# Reading a Binder Interface on an AsnC-Type Domain

## The covered surface

The surface under the binder joins an exposed β-strand edge, a greasy patch beside it, and polar loops with several basic residues. It belongs to an HTH asnC-type domain-containing protein from Chloroflexota; the binder is an 81-residue minibinder. The structures and binding outcomes here all come from computation; none was measured in a laboratory.

Target sequence: MDELDQIILHHLQTDGRKPFTEIANSAHVSEGTVRNRVSKLIEEGALRIVGVANPFRLGYKTPAVIGVRVEPGHLEEAARIIASFQEVSSLVMTSGSFDLLLEVFCRDTEHLAQFLNTHLHHVAGVRQTETFFILRTYKLSHRWGTSCQAGPAQAAQHKKLDPPLLA

Starting binder sequence: EIYPLIIVEDDNAIVYNLYDEKGNKVMVMRYDKKTKILKIRFIDAKGNIIEGELRLDLNDAGAEFAMNPMLYRIIDEIEAQ

In silico complex, binder last:
Amino acid sequence: MDELDQIILHHLQTDGRKPFTEIANSAHVSEGTVRNRVSKLIEEGALRIVGVANPFRLGYKTPAVIGVRVEPGHLEEAARIIASFQEVSSLVMTSGSFDLLLEVFCRDTEHLAQFLNTHLHHVAGVRQTETFFILRTYKLSHRWGTSCQAGPAQAAQHKKLDPPLLA
Amino acid sequence: EIYPLIIVEDDNAIVYNLYDEKGNKVMVMRYDKKTKILKIRFIDAKGNIIEGELRLDLNDAGAEFAMNPMLYRIIDEIEAQ
């Protein structure tokens, strides 16, 4: 990770929509140089840029975690196929009893049953699945937040989170 | 609404930075790979700054797996009215 990489990551972490032309001007390099470095950072896994929607607003109300055991030699292909399913919000490889863990969001338990029976269990090399219903997500959002009587000035100050969490 | 999420990862940390459509940062989650501490800061729908921290004594993949449900819950809190 060189100095240009650090400059790029700083700008994107300050403003996730910052045009590459502005980053390039700040770093005294061409826009093409910035674009090539961003592509390299993404390829190396140092940077990911994604769009995220609220699944609960889209009507997906049945979160579940599924552990999957895969036949030797099938793991990468199975992971690629499983990652393509719309219901799958997260997929990781693990050590231990399961080879893959995935989180799914389904509309209801009938949809989850259909996903298991028509999608997941038909993936080549999938030997075994075990489903864990998420009954309660960790409750950081229900904590002791101030009952803030936020005026327009306080709301404006809240538009930007201070990056010191990164320091 | 679609929230841009910028994820930066190095040997020390996994960091999620979430933005609204105007480009304002509305959430940061930073998982420290050495201390196993996840620090969270976000702005809820009422404009309150919510902060938290917890220990995720997991490997890096497991910690990120746990971060994703938190992300979706926080987005729901940001949109609550």

In the starting model, binder strand 1 pairs backbone to backbone with target Ala46, Arg48, Val50 and Val52. Binder helix 1 lies alongside. Its Phe65 sits among target Val65, Ser90, Val92, Leu101, Leu102 and Glu103, while its Glu64 and Glu79 form salt bridges with target Arg48 and Arg57. Each variant below is made from the running best, which changes only when a variant ranks better.

## Strand 5

Q: The first variant carries p.Leu54Phe, in binder strand 5. What does a larger, aromatic side chain do here?

A: The substitution is predicted to be neutral, so the starting design remains the running best. Leu54 rests against target Leu140; Phe54 gives that up for slight contact with target Ser147 and Cys148. Both side chains are greasy, and one weak contact seems to stand in for another.

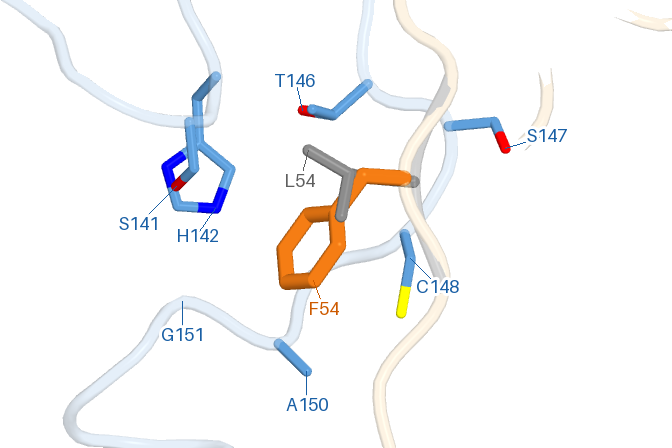
Close-up of p.Leu54Phe, with the old side chain gray, the new one orange and target residues Ser141, His142, Thr146, Ser147, Cys148, Ala150 and Gly151 blue; the old binder is laid onto the new pose. Here and below, any dashes link polar atoms that lie close in one sampled model; some don't hold up in repeat predictions, and the text doesn't count them.

Q: Also in strand 5, p.Gly52Asp adds a negatively charged side chain. How does the variant compare?

A: It ranks better and becomes the running best. Gly52 only grazes target Arg143, and Asp52 makes no lasting contact in this model, so the contacts don't settle the matter. A negative charge near basic Arg143 may help. Elsewhere, binder Val8 gains a backbone hydrogen bond to target Gln13, while Tyr19 loses its hydrogen bonds to the backbone of target Leu12 and Gln13.

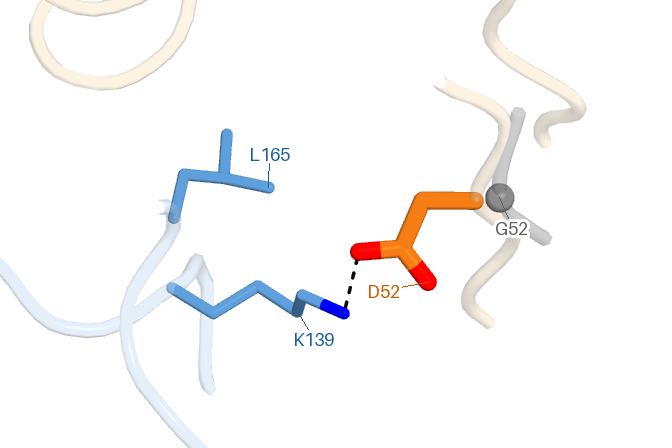
Close-up of p.Gly52Asp, with target residues Lys139 and Leu165 drawn and the old binder laid onto the new pose.

## Strand 1 and the neighboring helix

Q: Next comes p.Leu5Glu/p.Glu79Asp, one substitution in strand 1 and one in helix 1. What follows from putting a charge at position 5 and shortening the acid at 79?

A: This variant ranks far worse and is dropped. Leu5 lies against target Val50 and Val52, and Glu79 bonds with target Asn54 and Arg57. The model of the variant is too uncertain to read new contacts from. A charge facing two valines is a likely problem, but the pair can't be separated.

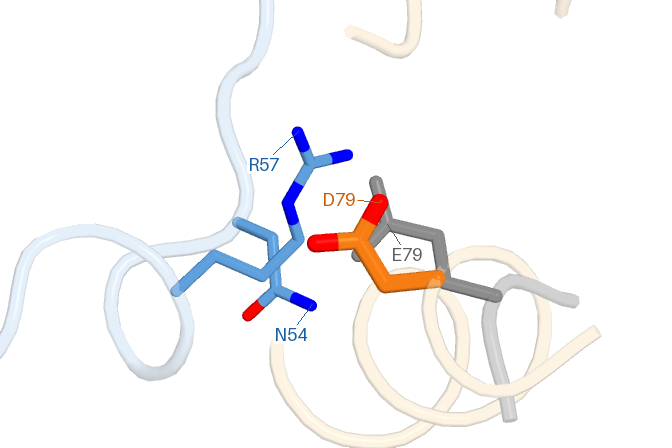
Close-up of p.Glu79Asp, with target residues Asn54 and Arg57 drawn and the variant laid onto the earlier design's pose.

Q: In p.Ile2Phe/p.Val8Ile, both side chains grow, one in the loop before strand 1 and one within the strand. Is the added bulk useful?

A: Predicted binding is weaker, and the running best stands. Ile2 touches target Gly51 and Ala53, but Phe2 keeps only Gly51. Ile8 still meets target Leu9, Leu12 and Gln13, though the backbone hydrogen bond from position 8 to Gln13 is gone. The extra bulk apparently finds no new partner; which substitution costs more is unknown.

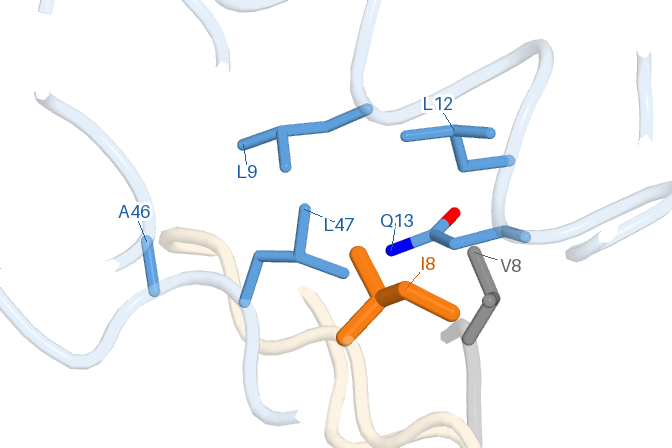
Close-up of p.Val8Ile, with target residues Leu9, Leu12, Gln13, Ala46 and Leu47 drawn.

Q: What happens when p.Met67Ala trims a long side chain in helix 1?

A: Very little: the variant ranks about level with the running best, which is kept. Neither Met67 nor Ala67 has a lasting contact with the target, which fits the flat result. Val8 does lose its backbone hydrogen bond to target Gln13, without a visible penalty.

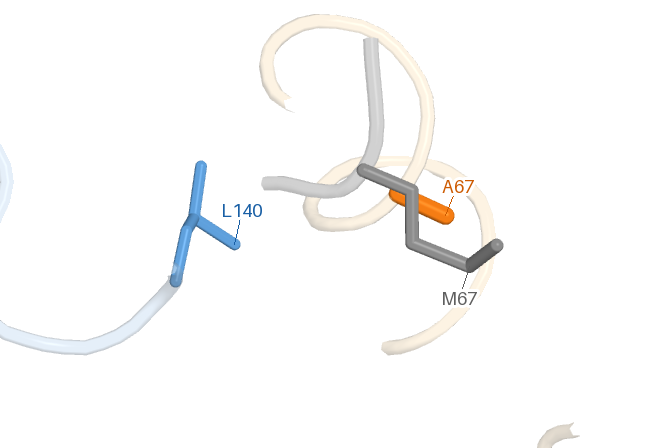
Close-up of p.Met67Ala, with target residue Leu140 drawn.

Q: The variant p.Glu1Arg/p.Glu9Phe replaces two acids, at the binder's first residue and in strand 1. How does it rank?

A: It ranks lower, and neither substitution is carried forward. Position 1 only brushes target Val52, Ala53 and Asn54 before and after. Phe9 keeps the backbone pairing with target Ala46 and adds contact with Arg48. Even so, binder Leu71 leaves target Val52, and Gly23 loses a backbone hydrogen bond to Arg17. Losing negative charge near basic Arg48 may contribute, but the two changes aren't isolated.

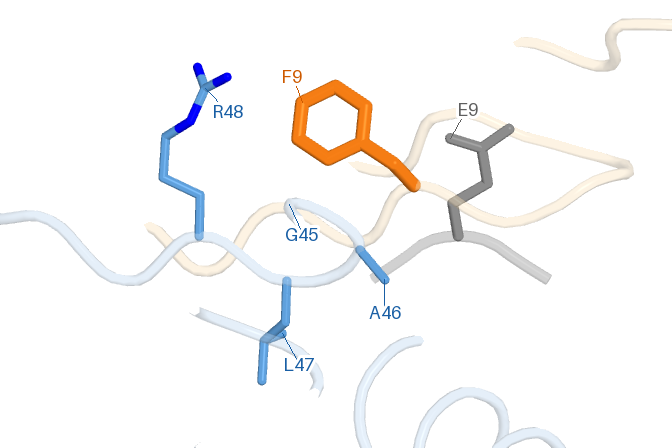
Close-up of p.Glu9Phe, with target residues Gly45, Ala46, Leu47 and Arg48 drawn.

Q: With p.Arg73Val, helix 1 trades a long, charged side chain for a short, greasy one. What is the effect?

A: The substitution is predicted to be strongly deleterious, so Arg73 stays. Arg73 reaches target Thr137, while Val73 reaches nothing steadily. Binder Phe65 also loses target Val92, and Leu71 loses Val52. Valine's lack of length and charge is the probable cause, although one lost contact at position 73 hardly accounts for so large a drop.

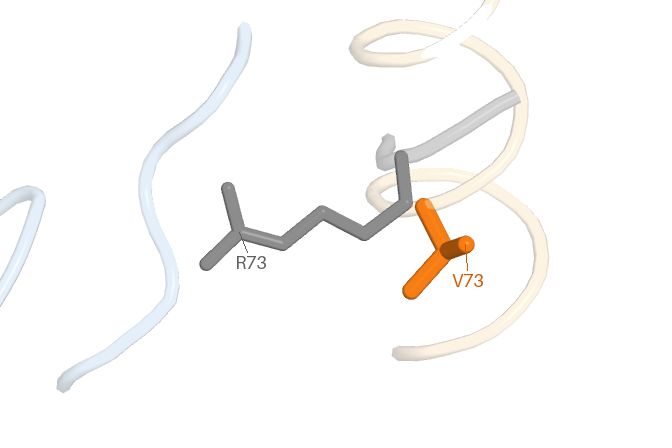
Close-up of p.Arg73Val, with the old binder laid onto the new pose and no target residue near enough to be drawn.

## Around the target's Gln13 turn

Q: In p.Asp11Thr/p.Asn17Gln, a loop residue loses its charge and a strand 2 amide becomes longer. Where does the variant land?

A: It ranks higher than its parent and is the new running best. Position 11 has no lasting target contact either way. The side chain of Asn17 hydrogen-bonds to the backbone of target Gln13; that of Gln17 bonds to the backbone of Leu12, Gln13 and Gly16. The longer amide plausibly helps by reaching more polar backbone, but Thr11 could share the credit.

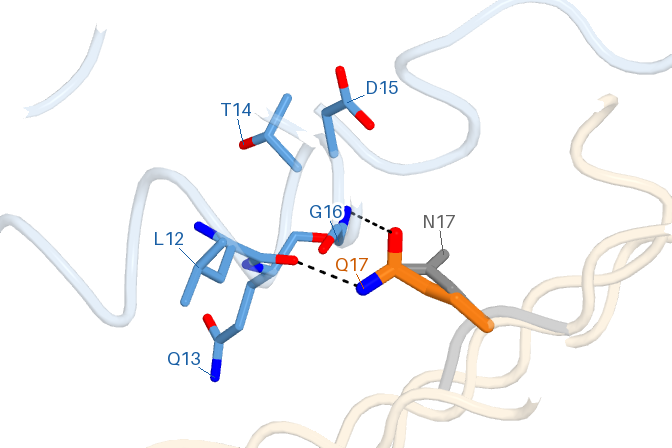
Close-up of p.Asn17Gln, with target residues Leu12, Gln13, Thr14, Asp15 and Gly16 drawn and the old binder laid onto the new pose.

Q: Now p.Lys25Arg/p.Pro69Met alters a loop and helix 1. One basic residue replaces another, and a flexible side chain replaces proline. Does the ranking move?

A: Yes, upward: predicted binding is stronger, and both substitutions join the running best. Arg25 keeps Lys25's bonds, from its side chain to the backbone of target Thr14 and from its backbone to Leu161. Met69 settles against target Glu103, which Pro69 only grazed. That longer reach may help, yet the contacts can't divide the gain between the two.

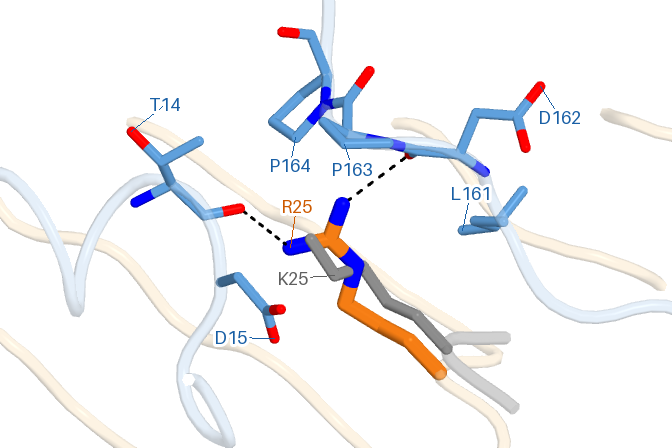
Close-up of p.Lys25Arg, with target residues Thr14, Asp15, Leu161, Asp162, Pro163 and Pro164 drawn.

## The helix face

Q: The single substitution p.Phe65Val shrinks an aromatic side chain in helix 1. What does the smaller side chain do?

A: The variant ranks worse, and Phe65 is retained. Phe65 touches target Val65, Ser90, Val92, Leu101, Leu102 and Glu103; Val65 in the binder holds only Val92. Valine is greasy too, so lost size is the likelier reason than polarity.

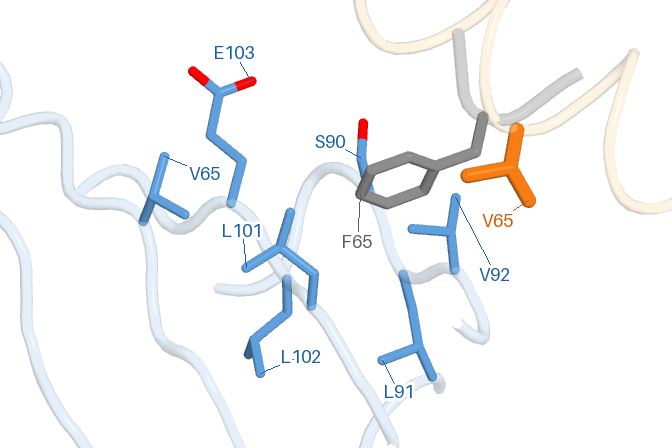
Close-up of p.Phe65Val, with target residues Val65, Ser90, Leu91, Val92, Leu101, Leu102 and Glu103 drawn.

Q: Consider p.Asp32Tyr/p.Met70Arg, in strand 3 and helix 1. How does the design respond to an aromatic at 32 and a positive charge at 70?

A: Together they are predicted to be deleterious, and the running best is unchanged. Position 32 has no steady target contact in either model. Met70 lies against target Leu140, which Arg70 meets only lightly, and binder Glu64 loses its salt bridge with Arg48. A charged side chain probably suits greasy Leu140 less well, though Tyr32 may matter too.

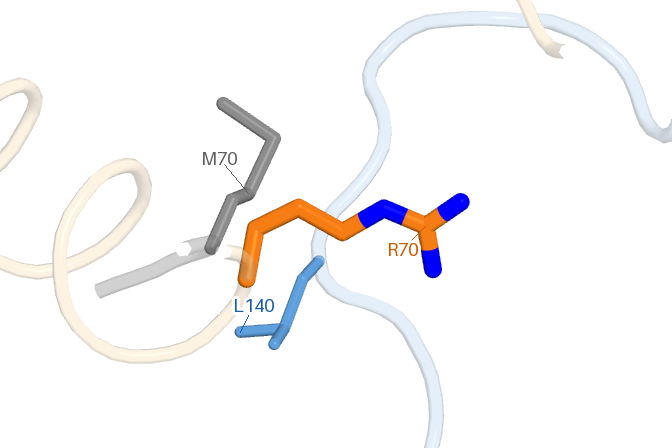
Close-up of p.Met70Arg, with target residue Leu140 drawn.

Q: The variant p.Ala13Phe/p.Ile75Asn enlarges a strand 2 residue and makes a helix 1 residue polar. What is the result?

A: It ranks far lower and goes no further. Phe13 gains contact with target Gln13, but Asn75 exchanges Ile75's contacts with Val52 and Asn54 for one with Phe56. Binder Leu5 also leaves target Val50, and Phe42 leaves Trp144. A polar amide is likely a poorer partner for Val52; Phe13's share remains unknown.

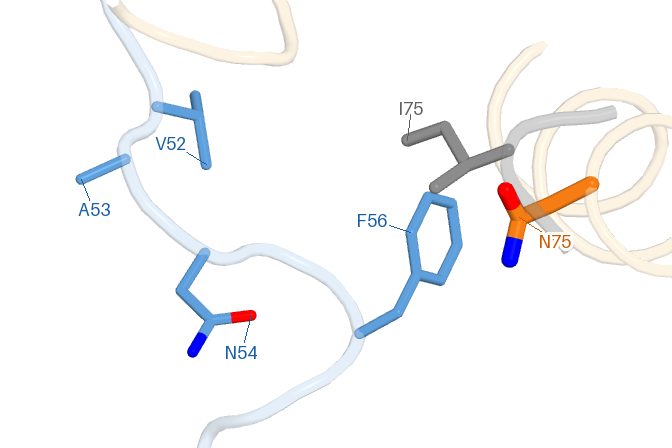
Close-up of p.Ile75Asn, with target residues Val52, Ala53, Asn54 and Phe56 drawn.

## Loops, strands and the helix end

Q: Returning to the loop at position 25, p.Arg25Gln is made alone. Can a neutral amide do the work of arginine?

A: Not in this model: predicted binding is much weaker, and Arg25 stays. Gln25 loses both the side-chain bond to the backbone of target Thr14 and the backbone pairing with Leu161, keeping slight contact with Thr14 and Leu166. Glutamine is shorter and uncharged, which probably explains part of the loss.

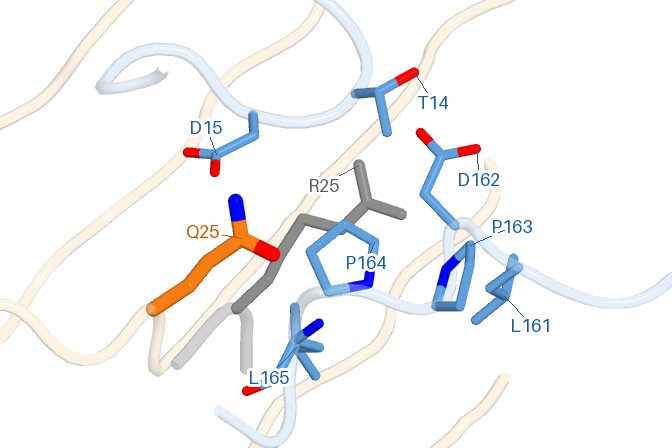
Close-up of p.Arg25Gln, with target residues Thr14, Asp15, Leu161, Asp162, Pro163, Pro164 and Leu165 drawn.

Q: What of p.Asp10Ser/p.Asn48Glu, which removes a charge from strand 1 and adds one to strand 5?

A: The pair is predicted to be neutral and isn't adopted. Ser10 preserves Asp10's hydrogen bond to target Gln13 and adds contact with Leu9. Glu48 merely brushes Ser147, where Asn48 has no steady partner. A small polar side chain seems sufficient at position 10, if Glu48 isn't masking a cost.

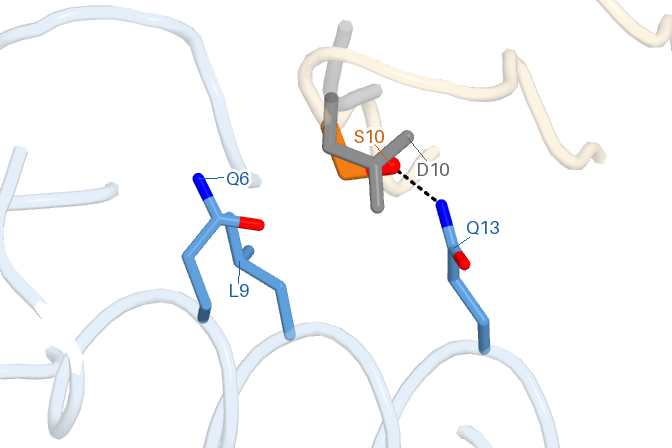
Close-up of p.Asp10Ser, with target residues Gln6, Leu9 and Gln13 drawn.

Q: In p.Tyr3Phe/p.Glu79Ala, strand 1 loses a hydroxyl and helix 1 loses an acid. How does the variant fare?

A: It ranks worse, leaving the running best in place. Phe3 retains the backbone pairing with target Val52. Ala79 keeps its backbone hydrogen bond to Arg57 but loses the side-chain bond to Asn54. Binder Glu64 and Arg73 also lose their salt bridges with target Arg48 and Glu103. Removing the acid at 79 is the likelier cost, but this isn't isolated.

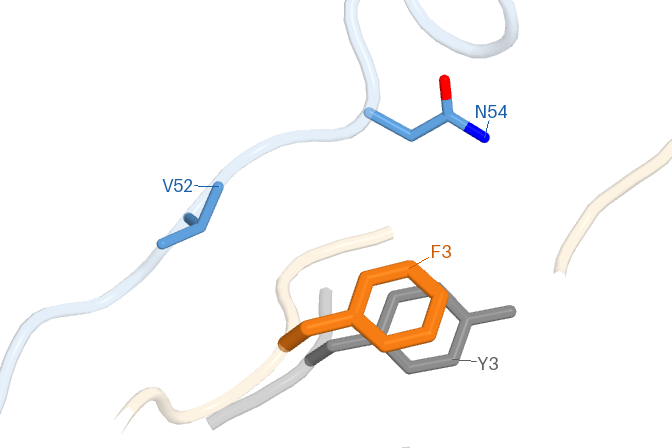
Close-up of p.Tyr3Phe, with target residues Val52 and Asn54 drawn.

Q: Next, p.Asn24Arg/p.Phe42Trp puts larger side chains in a loop and in strand 4. Do they improve the fit?

A: No change is predicted beyond the negligible, and the parent is kept. Asn24 touches target Lys160 and Phe42 touches Trp144, yet Arg24 and Trp42 hold neither. Like charges could keep Arg24 from Lys160. Why losing both contacts costs so little isn't clear from the models.

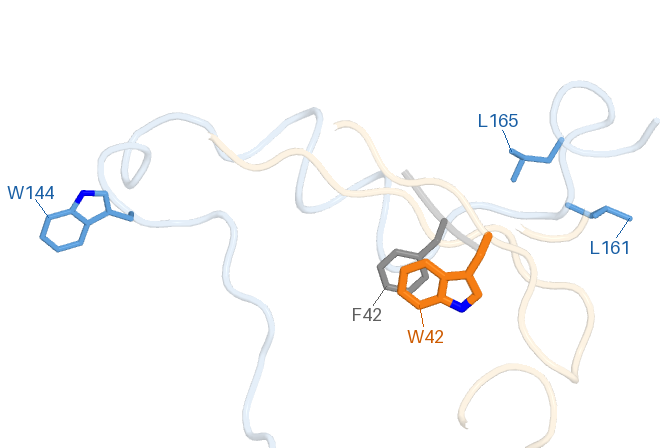
Close-up of p.Phe42Trp, with target residues Trp144, Leu161 and Leu165 drawn.

Q: Position 73 comes up again in p.Arg73Lys/p.Ile78Gln, both in helix 1. Is keeping the positive charge enough?

A: The variant ranks lower, so neither substitution is accepted. Arg73 forms a salt bridge with target Glu103; Lys73 rests on Leu140 instead. Position 78 has no lasting target contact before or after. Losing the charge pairing is a reasonable explanation, with Gln78's effect unresolved.

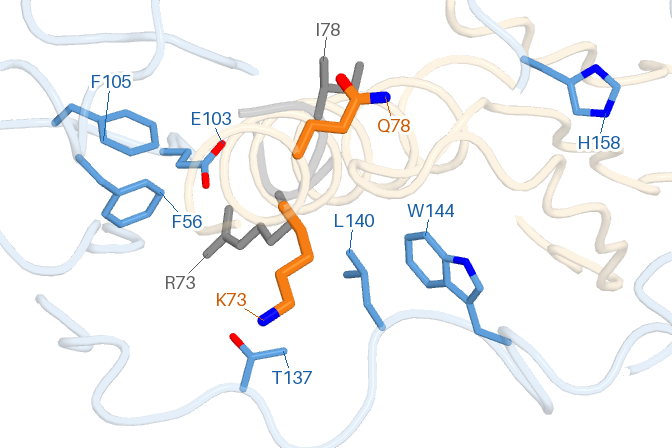
Close-up of p.Arg73Lys/p.Ile78Gln, with target residues Phe56, Glu103, Phe105, Thr137, Leu140, Trp144 and His158 drawn.

Q: How does p.Leu5Met/p.Arg41Leu, in strands 1 and 4, compare with its parent?

A: The two rank about equally, and the parent is retained. Met5 keeps the backbone pairing with target Val50 and the contacts with Val50 and Val52. Leu41 only skims Leu161, which Arg41 touches more firmly. One greasy side chain replacing another at position 5 fits the even result.

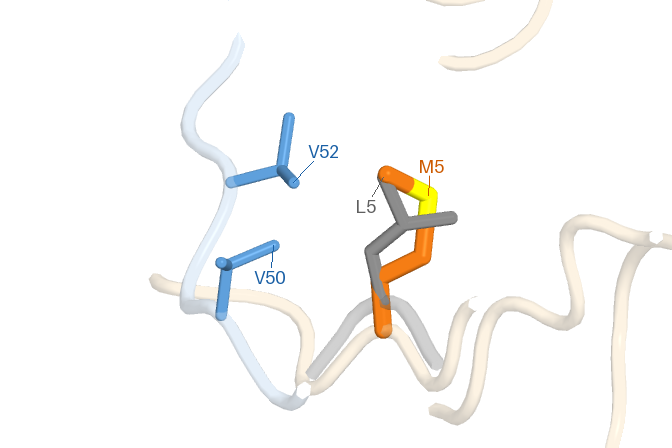
Close-up of p.Leu5Met, with target residues Val50 and Val52 drawn.

## The overall best

The best design carries p.Asp11Thr/p.Asn17Gln/p.Lys25Arg/p.Gly52Asp/p.Pro69Met and ranks far better than the start. In its predicted complex, Asp52 hydrogen-bonds to target Ser141 and touches Arg143.

Final binder sequence: EIYPLIIVEDTNAIVYQLYDEKGNRVMVMRYDKKTKILKIRFIDAKGNIIEDELRLDLNDAGAEFAMNMMLYRIIDEIEAQ

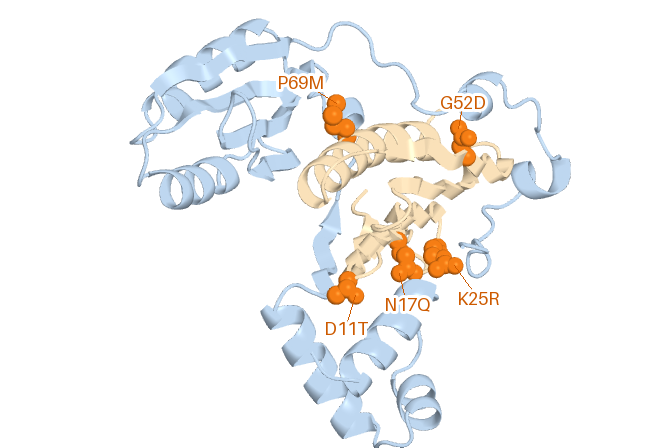
The whole final complex, with the target pale blue, the binder pale orange and the side chains that differ from the start shown as orange spheres.

## What this target wants from a binder

The predictions favor a strand that pairs with the target's edge from Ala46 to Val52 and shows it a greasy side chain at position 5. Leucine and methionine both serve there; glutamate ranks far worse, though only tested beside a change at 79.

On the helix, they favor a large aromatic at 65, since valine alone ranks worse. Greasy side chains look preferable at 70 and 75, where polar replacements fail in pairs. Position 73 favors arginine: valine alone is strongly deleterious, and lysine ranks lower alongside Gln78. Glutamate looks best at 79, with the same doubt about paired changes.

Toward the loops, arginine at 25 far outranks glutamine, and aspartate at 52 outranks glycine. Gln17 and Met69 are favored too, each with a partner that may share the credit. Positions 54 and 67 tolerate the single changes tried. What to avoid, then, is charge against the valines, a shrunken Phe65, and the loss of Arg25 or Arg73.